Designing a minibinder against YtxJ

This site on the bacillithiol system protein YtxJ from Dyadobacter poses a problem of mixed chemistry. Its loops and helices place arginines, acidic residues, histidines and small hydroxyl side chains beside nonpolar methionine, valine and isoleucine. A binder must complement both charges and replace the hydrogen bonds that polar groups lose when water is pushed aside. All structures and binding outcomes here are computational estimates, and none has been measured.

Target sequence: MNWITISSEAEVEDIFQSTDYSIIYKHSPRCMTSLMAYRQLKSEVNAASDVQIPIYIVDVIQNRRESMAIANSFGVEHESPQILVVKGGQCIYDASHEDVSLRESLASLN

Starting binder, 84 residues: GEVEEFAAAFAAAKTNEERVEAILRALEVFHRKIMAGELTPSEIEEMRLSLEEGRELVDDSDEDGWILRENFKSEMEFMRRHAQ

A model of the two together, with the target as the first chain:
């Protein structure tokens, strides 16, 4: 798996239109809960080298418009930290705060 | 302790920006103390309440307050879970 930074609403639209799975991680800087979630996610992503699903990261402060576009497009209340599993314009799984987990996100694919 | 240190820093703040910064720093300090196992659930609840009182006294409606709005919600949820 490889990290992809979201920096435009066009990228959010591309993800929304994709017929394949995507994972979206919303991150807030200077937030200890987000820092701990991100630290865990980095470790899990590095261990998941055989997983071909893209993982996107968005900074909810610097890229607020993109973060809110995700919430509006998928119909999921905005939170941070937050992880979403999406496919075909639909959010299949989401978790927030201390519940952010790559393992649980990948388990949702079944 | 840490609640008294927050209260003192908050009271010493002279601008809205300084009050916001005092809250953000307290969120970071309190989170680390909780993770280190240094606090009882009652102490965590006291910290949470003191931060909520301070939060009501700041203006976070502009771009400068956006970081507080995002981080405060997350850290209050963390404290509620660990105060049980």
């Amino acid at each position: 798996m490889n990290w992809i930074t979201i920096s435009s609403e066009a990228e959010v639209e591309d993800i929304f239109q994709s017929t394949d799975y995507s994972i979206i991680y919303k991150h807030s800087p200077r937030c200890m809960t987000s820092l701990m979630a991100y630290r865990q996610l980095k470790s899990e992503v590095n261990a998941a080298s055989d997983v071909q699903i893209p993982i996107y990261i968005v900074d909810v402060i610097q890229n607020r418009r993109e973060s809110m576009a995700i919430a509006n497009s998928f119909g999921v209340e905005h939170e941070s930290p937050q992880i979403l599993v999406v496919k075909g314009g639909q959010c299949i799984y989401d978790a927030s705060h201390e519940d952010v987990s790559l393992r649980e996100s990948l388990a949702s694919l079944n | 302790g840490e609640v008294e240190e927050f209260a003192a820093a908050f009271a010493a703040a002279k601008t809205n920006e300084e009050r916001v910064e005092a809250i953000l720093r307290a969120l970071e300090v309190f989170h680390r103390k909780i993770m280190a196992g240094e606090l009882t659930p009652s102490e965590i609840e006291e910290m949470r309440l003191s931060l909520e009182e301070g939060r009501e006294l700041v203006d976070d409606s502009d771009e400068d307050g956006w970081i507080l709005r995002e981080n405060f919600k997350s850290e209050m949820e963390f404290m509620r879970r660990h105060a049980q």

The binder meets the target with helices 2 and 4. Helix 2 lies against target R30, M32 and T33, while helix 4 reaches from target I61 and R64, past H78, to H97, E98 and D99. Every mutation is in the binder, and each mutant is built from and compared with the reference, meaning the best design so far.

1. What does R81K in helix 4 do? Predicted binding is reduced, so the starting design remains the reference. Binder R81 forms a salt bridge with target D99, whereas the lysine mutant cannot be placed reliably on the target. Both side chains are positive, which suggests that the reach or the forked hydrogen-bonding tip of arginine matters as well as its charge.

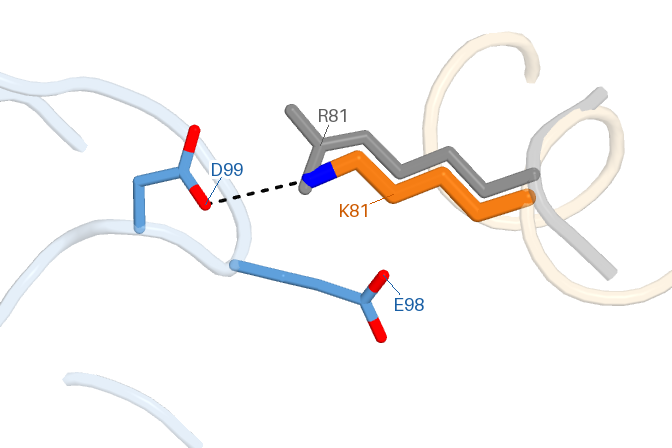
R81K beside target E98 and D99, with the old side chain in gray, the new one in orange and target residues in blue. Here and below, any dashes link polar atoms that lie close in one sampled model; the text counts only contacts that most of the models share.

2. How does E21Y in helix 2 fare? The modelled interface deteriorates sharply, and E21 stays. The glutamate pairs with target R30, and with tyrosine no dependable binding arrangement emerges. A bulky, neutral ring probably cannot replace the attraction between opposite charges here.

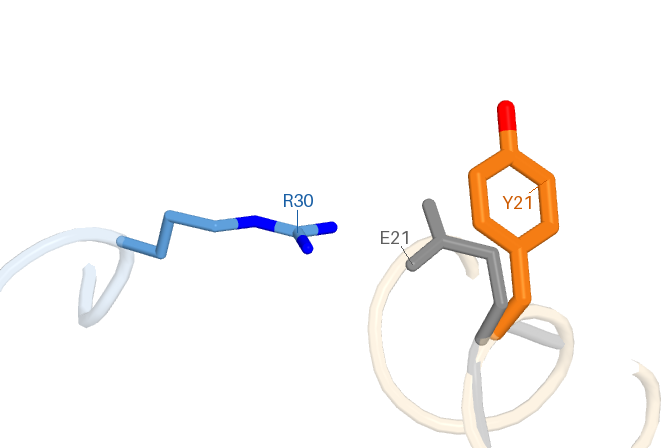
E21Y and target R30, with the mutant laid onto the earlier design's pose.

3. What follows from E63R in helix 4? Predicted binding is improved, and this mutant becomes the reference. Binder E63 has no steady partner, while the arginine just grazes target I61 and Q62. Binder W66 also loses its hydrogen bond to the backbone of target V60, so the contacts do not readily explain the gain.

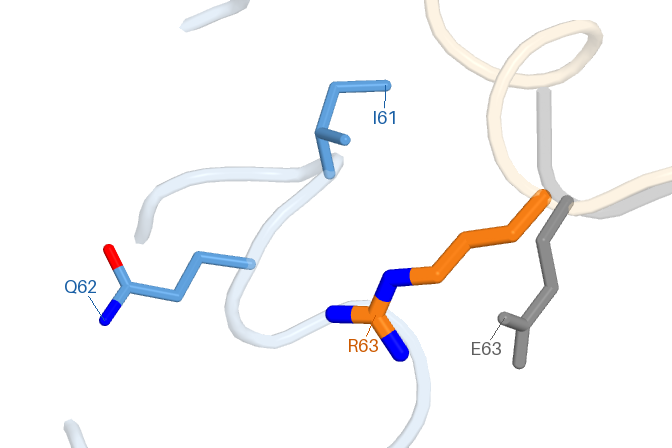
E63R beside target I61 and Q62.

4. What is the effect of E70A in helix 4? It is predicted to be strongly deleterious and is discarded. Binder E70 rests against target V60, I61 and H78 and forms hydrogen bonds with H78 and S80. The alanine mutant has no trustworthy docked position, presumably because a methyl group supplies neither the packing length nor the polar tip.

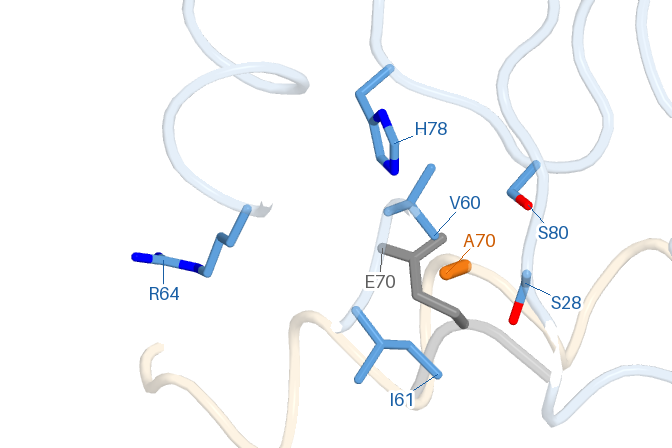
E70A among target S28, V60, I61, R64, H78 and S80.

5. How does E75D in helix 4 compare? The mutant is far inferior by the score, so E75 remains. That glutamate forms hydrogen bonds with both the backbone and the side chain of target T33, and with aspartate the binder's placement becomes uncertain. Aspartate keeps the charge but is one methylene shorter, so reach is the likely requirement.

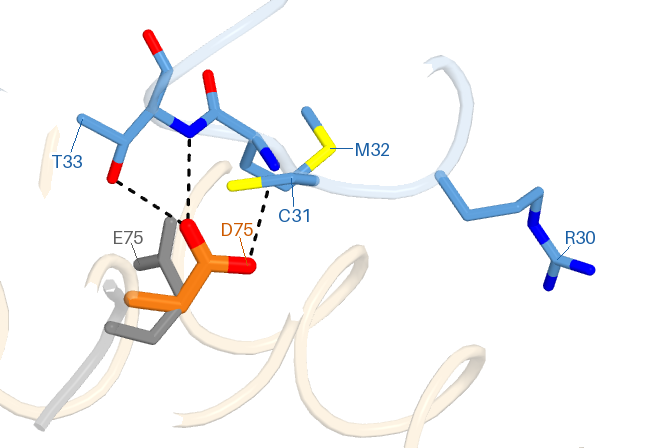
E75D beside target R30, C31, M32 and T33.

6. What happens when F78Y and H82E enter helix 4 together? Predicted binding is greatly reduced, and neither is kept. In the reference, binder F78 lies against target E98 and binder H82 hydrogen-bonds to it, but the mutant yields no convincing complex. The new glutamate may repel target E98, or the added hydroxyl may fit poorly. The pair does not separate these possibilities.

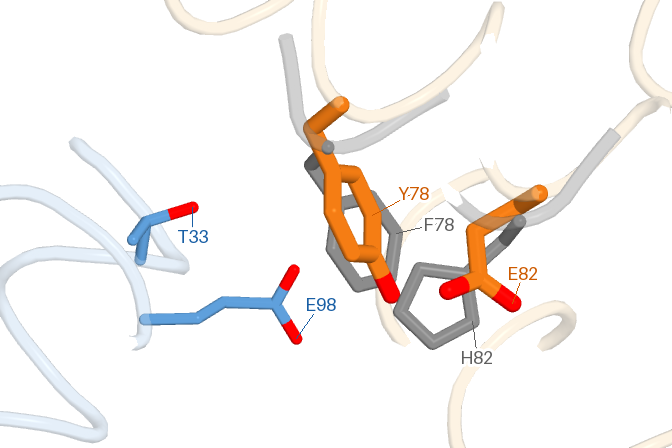
F78Y and H82E with target T33 and E98, the mutant laid onto the earlier design's pose.

7. What does R32Y in helix 2 bring? Predicted binding is essentially unchanged, and the reference stands. Binder R32 leans on target M32, whereas tyrosine makes no lasting contact. Binder R81 also loses its packing and salt bridge with target E98. These contacts appear dispensable in this design.

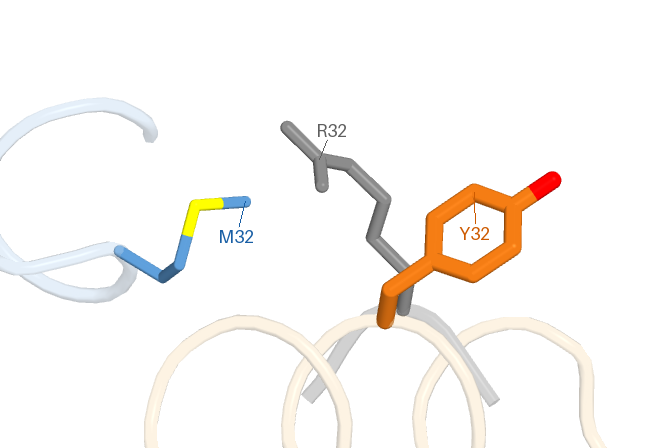
R32Y beside target M32.

8. How do G54A in helix 3 and H82R in helix 4 fare together? The modelled interface improves, and both pass into the new reference. Binder position 82 trades a hydrogen bond with target E98 for a salt bridge, although binder H31 stops packing against target T33. Position 54 has no steady target contact either way. The new charge pair is a plausible cause, but alanine also favors a helix more than glycine does, so neither mutation can be credited alone.

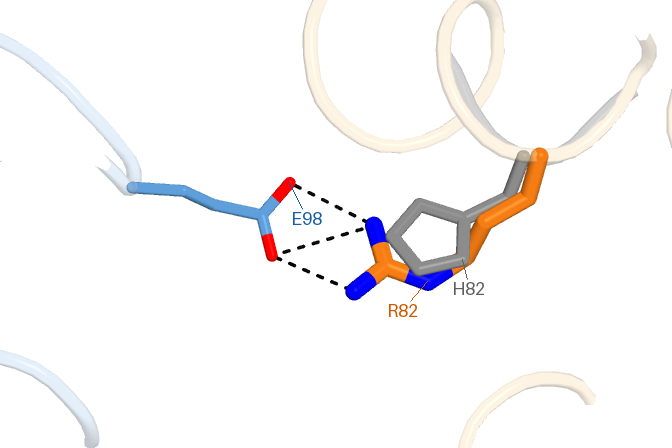
H82R beside target E98.

9. What comes of combining E70H and S74Y in helix 4? The pair is predicted to be highly deleterious and is dropped. Binder E70 has its earlier contacts plus a salt bridge with target R64, and binder S74 hydrogen-bonds to target H97. The mutant cannot be positioned with confidence. Loss of the carboxylate would agree with E70A, though crowding by tyrosine could also contribute.

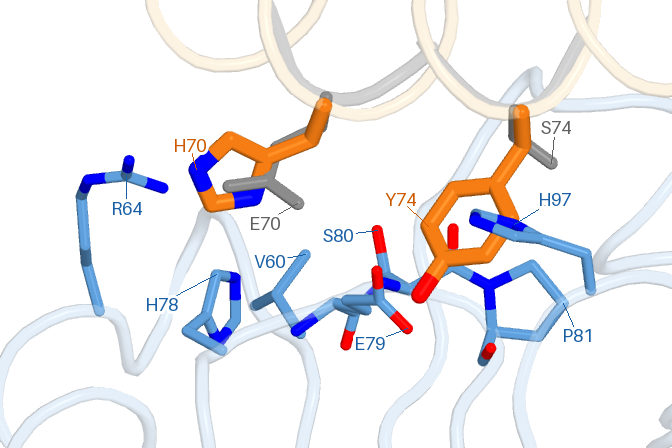
E70H and S74Y laid onto the earlier design's pose, with target V60, R64, H78, E79, S80, P81 and H97.

10. What does M76Q in helix 4 do? It is predicted to be neutral, and M76 is retained. Neither side chain makes steady contact with the target, even though neighboring residues on this helix do, which is consistent with the lack of change.

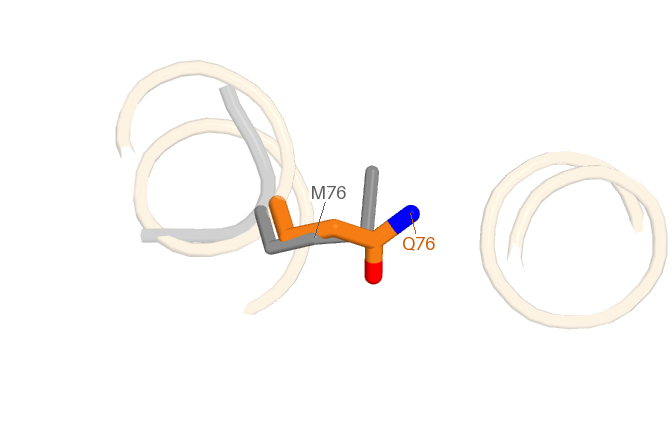
M76Q, with no target residue close enough to be drawn.

11. How does E77I in helix 4 compare? This mutant is superior by the score and becomes the reference. Binder E77 only brushes target H97, whereas isoleucine packs against it. A branched hydrocarbon probably covers the histidine ring better, and removing a negative charge near the target's acidic residues may also help.

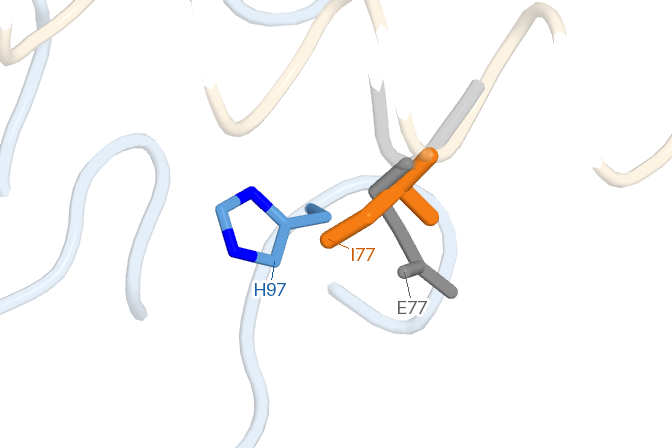
E77I beside target H97.

12. What is the effect of S42A in helix 3? The modelled interface holds about level, and the mutation is not adopted. Neither serine nor alanine engages the target, so removing the hydroxyl costs no interface contact.

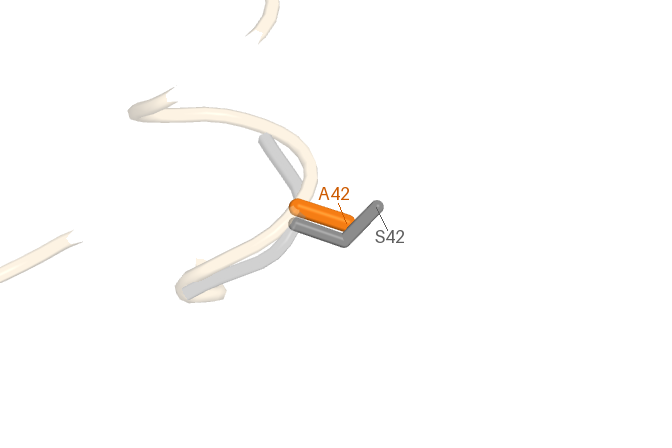
S42A, with no target residue near enough to show.

13. What does M76Q in helix 4 do now that the reference carries I77? Predicted binding is reduced, so methionine stays. Position 76 still has no steady target contact, but binder E28 loses its salt bridge with target R30, and binder N71 its hydrogen bond to the backbone of target P29. A like-charge approach between binder R69 and target R64 also disappears, evidently without compensating. The mutation may shift the helices indirectly, though the contacts do not explain why it is tolerated in the earlier reference.

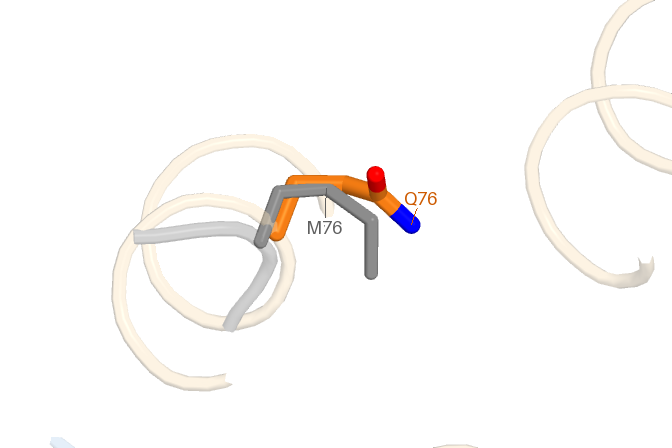
M76Q, with no target residue within drawing range.

14. How does V3L in helix 1 fare? By the score it is about equal to the reference, which keeps V3. Both residues are nonpolar and neither has a target partner, so the extra carbon appears to matter little.

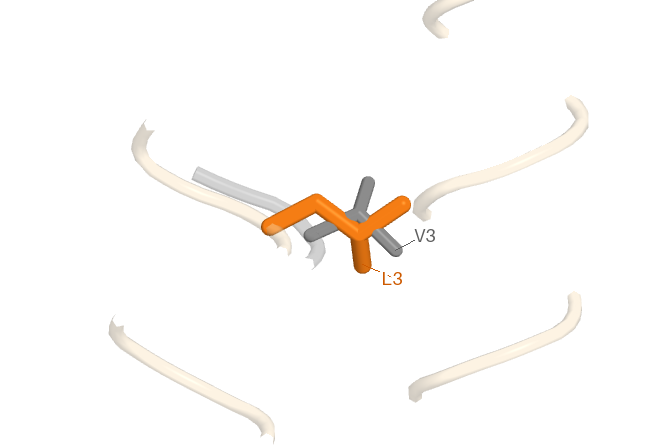
V3L, with no target residue close enough to appear.

15. What follows from L24W in helix 2? The modelled interface deteriorates severely, and leucine is retained. Both side chains lie against target R30, but the surroundings change. Binder E28 loses its salt bridge with R30, binder I67 its packing against R30, and binder M35 its contact with target M36. New contacts from binder W66, S74 and E75 to target I61, T33 and C31, respectively, do not make up for this. The large indole probably disturbs a close fit around the target arginine.

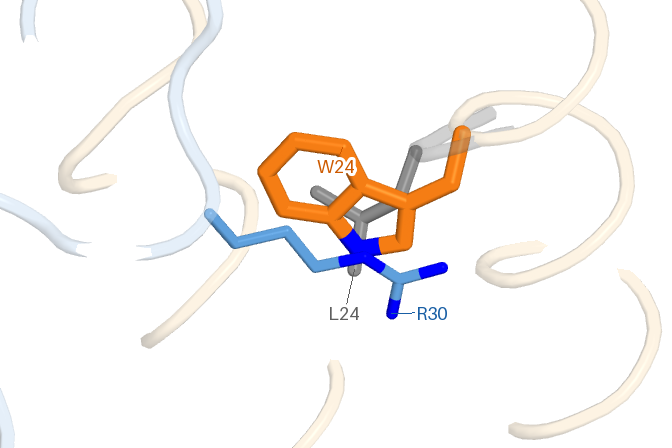
L24W beside target R30.

16. What happens when V3L in helix 1 joins S42A in helix 3? Predicted binding is about unchanged, and neither is carried forward. Both positions remain without a steady target partner, and the pair behaves like each mutation alone.

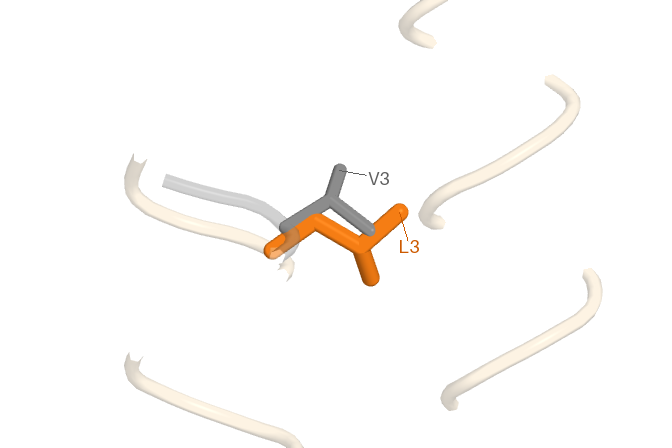
V3L from the double mutant, with no target residue near enough to be drawn.

17. What does F78Q in helix 4 bring? It is predicted to be strongly deleterious, so F78 stays. In this reference, phenylalanine only skims target T33 and E98, while glutamine packs against E98. The contacts therefore do not explain the loss. The ring may instead support the binder's own packing or shield nearby hydrogen bonds from water.

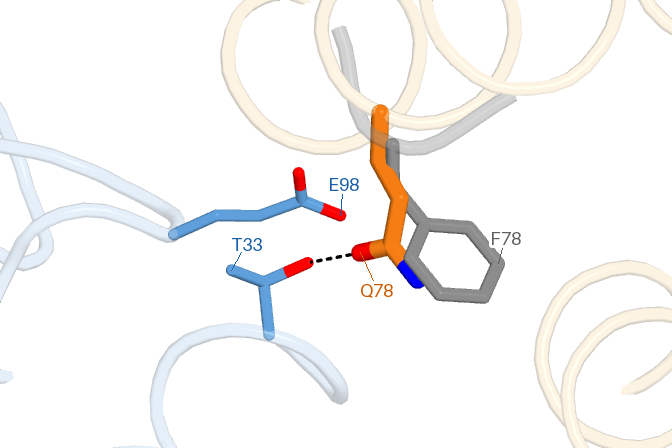
F78Q beside target T33 and E98.

18. How does F78N, at the same position, compare? It is far inferior to the reference by the score and is set aside. Asparagine touches target T33 and E98 lightly, as phenylalanine does, while binder E70 loses its packing against target H78. Both amides fare badly despite their different lengths, which suggests a need for a large nonpolar side chain here.

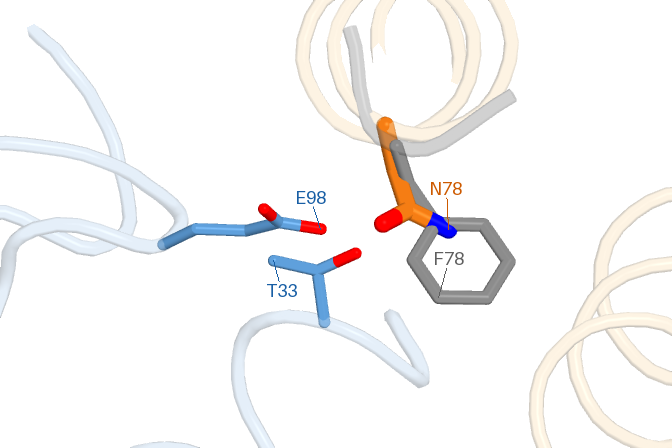
F78N beside target T33 and E98.

The best design is mutant 11, which carries G54A, E63R, E77I and H82R. Its predicted binding is greatly improved over the start, and its interface is modelled with confidence.

Final sequence: GEVEEFAAAFAAAKTNEERVEAILRALEVFHRKIMAGELTPSEIEEMRLSLEEARELVDDSDRDGWILRENFKSEMIFMRRRAQ

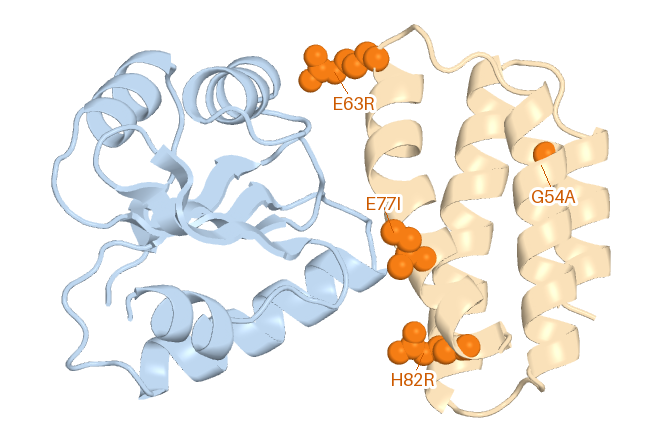
The whole final complex, with the target in pale blue, the binder in pale orange and side chains that differ from the start as orange spheres.

The predictions favor a closely fitted polar center on binder helix 4. E70 reaches target H78 and S80, and E75 reaches target T33 and the backbone of M32, with a full-length glutamate preferred at each position. Binder N71 and S74 add hydrogen bonds to target S28 and H97, although neither is varied alone. On helix 2, the favored arrangement surrounds target R30 with acidic E21 and E28 and a moderately sized L24.

Toward the end of helix 4, the predictions favor isoleucine at 77 against target H97, phenylalanine at 78 despite its slight direct contact, and arginine at 81 facing target E98 and D99. Arginine at 82 also complements target E98, though its gain is seen only alongside G54A, and arginine at 63 is favored for reasons the contacts leave open. The predictions argue against shortening the central glutamates, putting large aromatics at 21 or 24, placing an amide at 78, or assuming that a residue of the same charge is an equal substitute.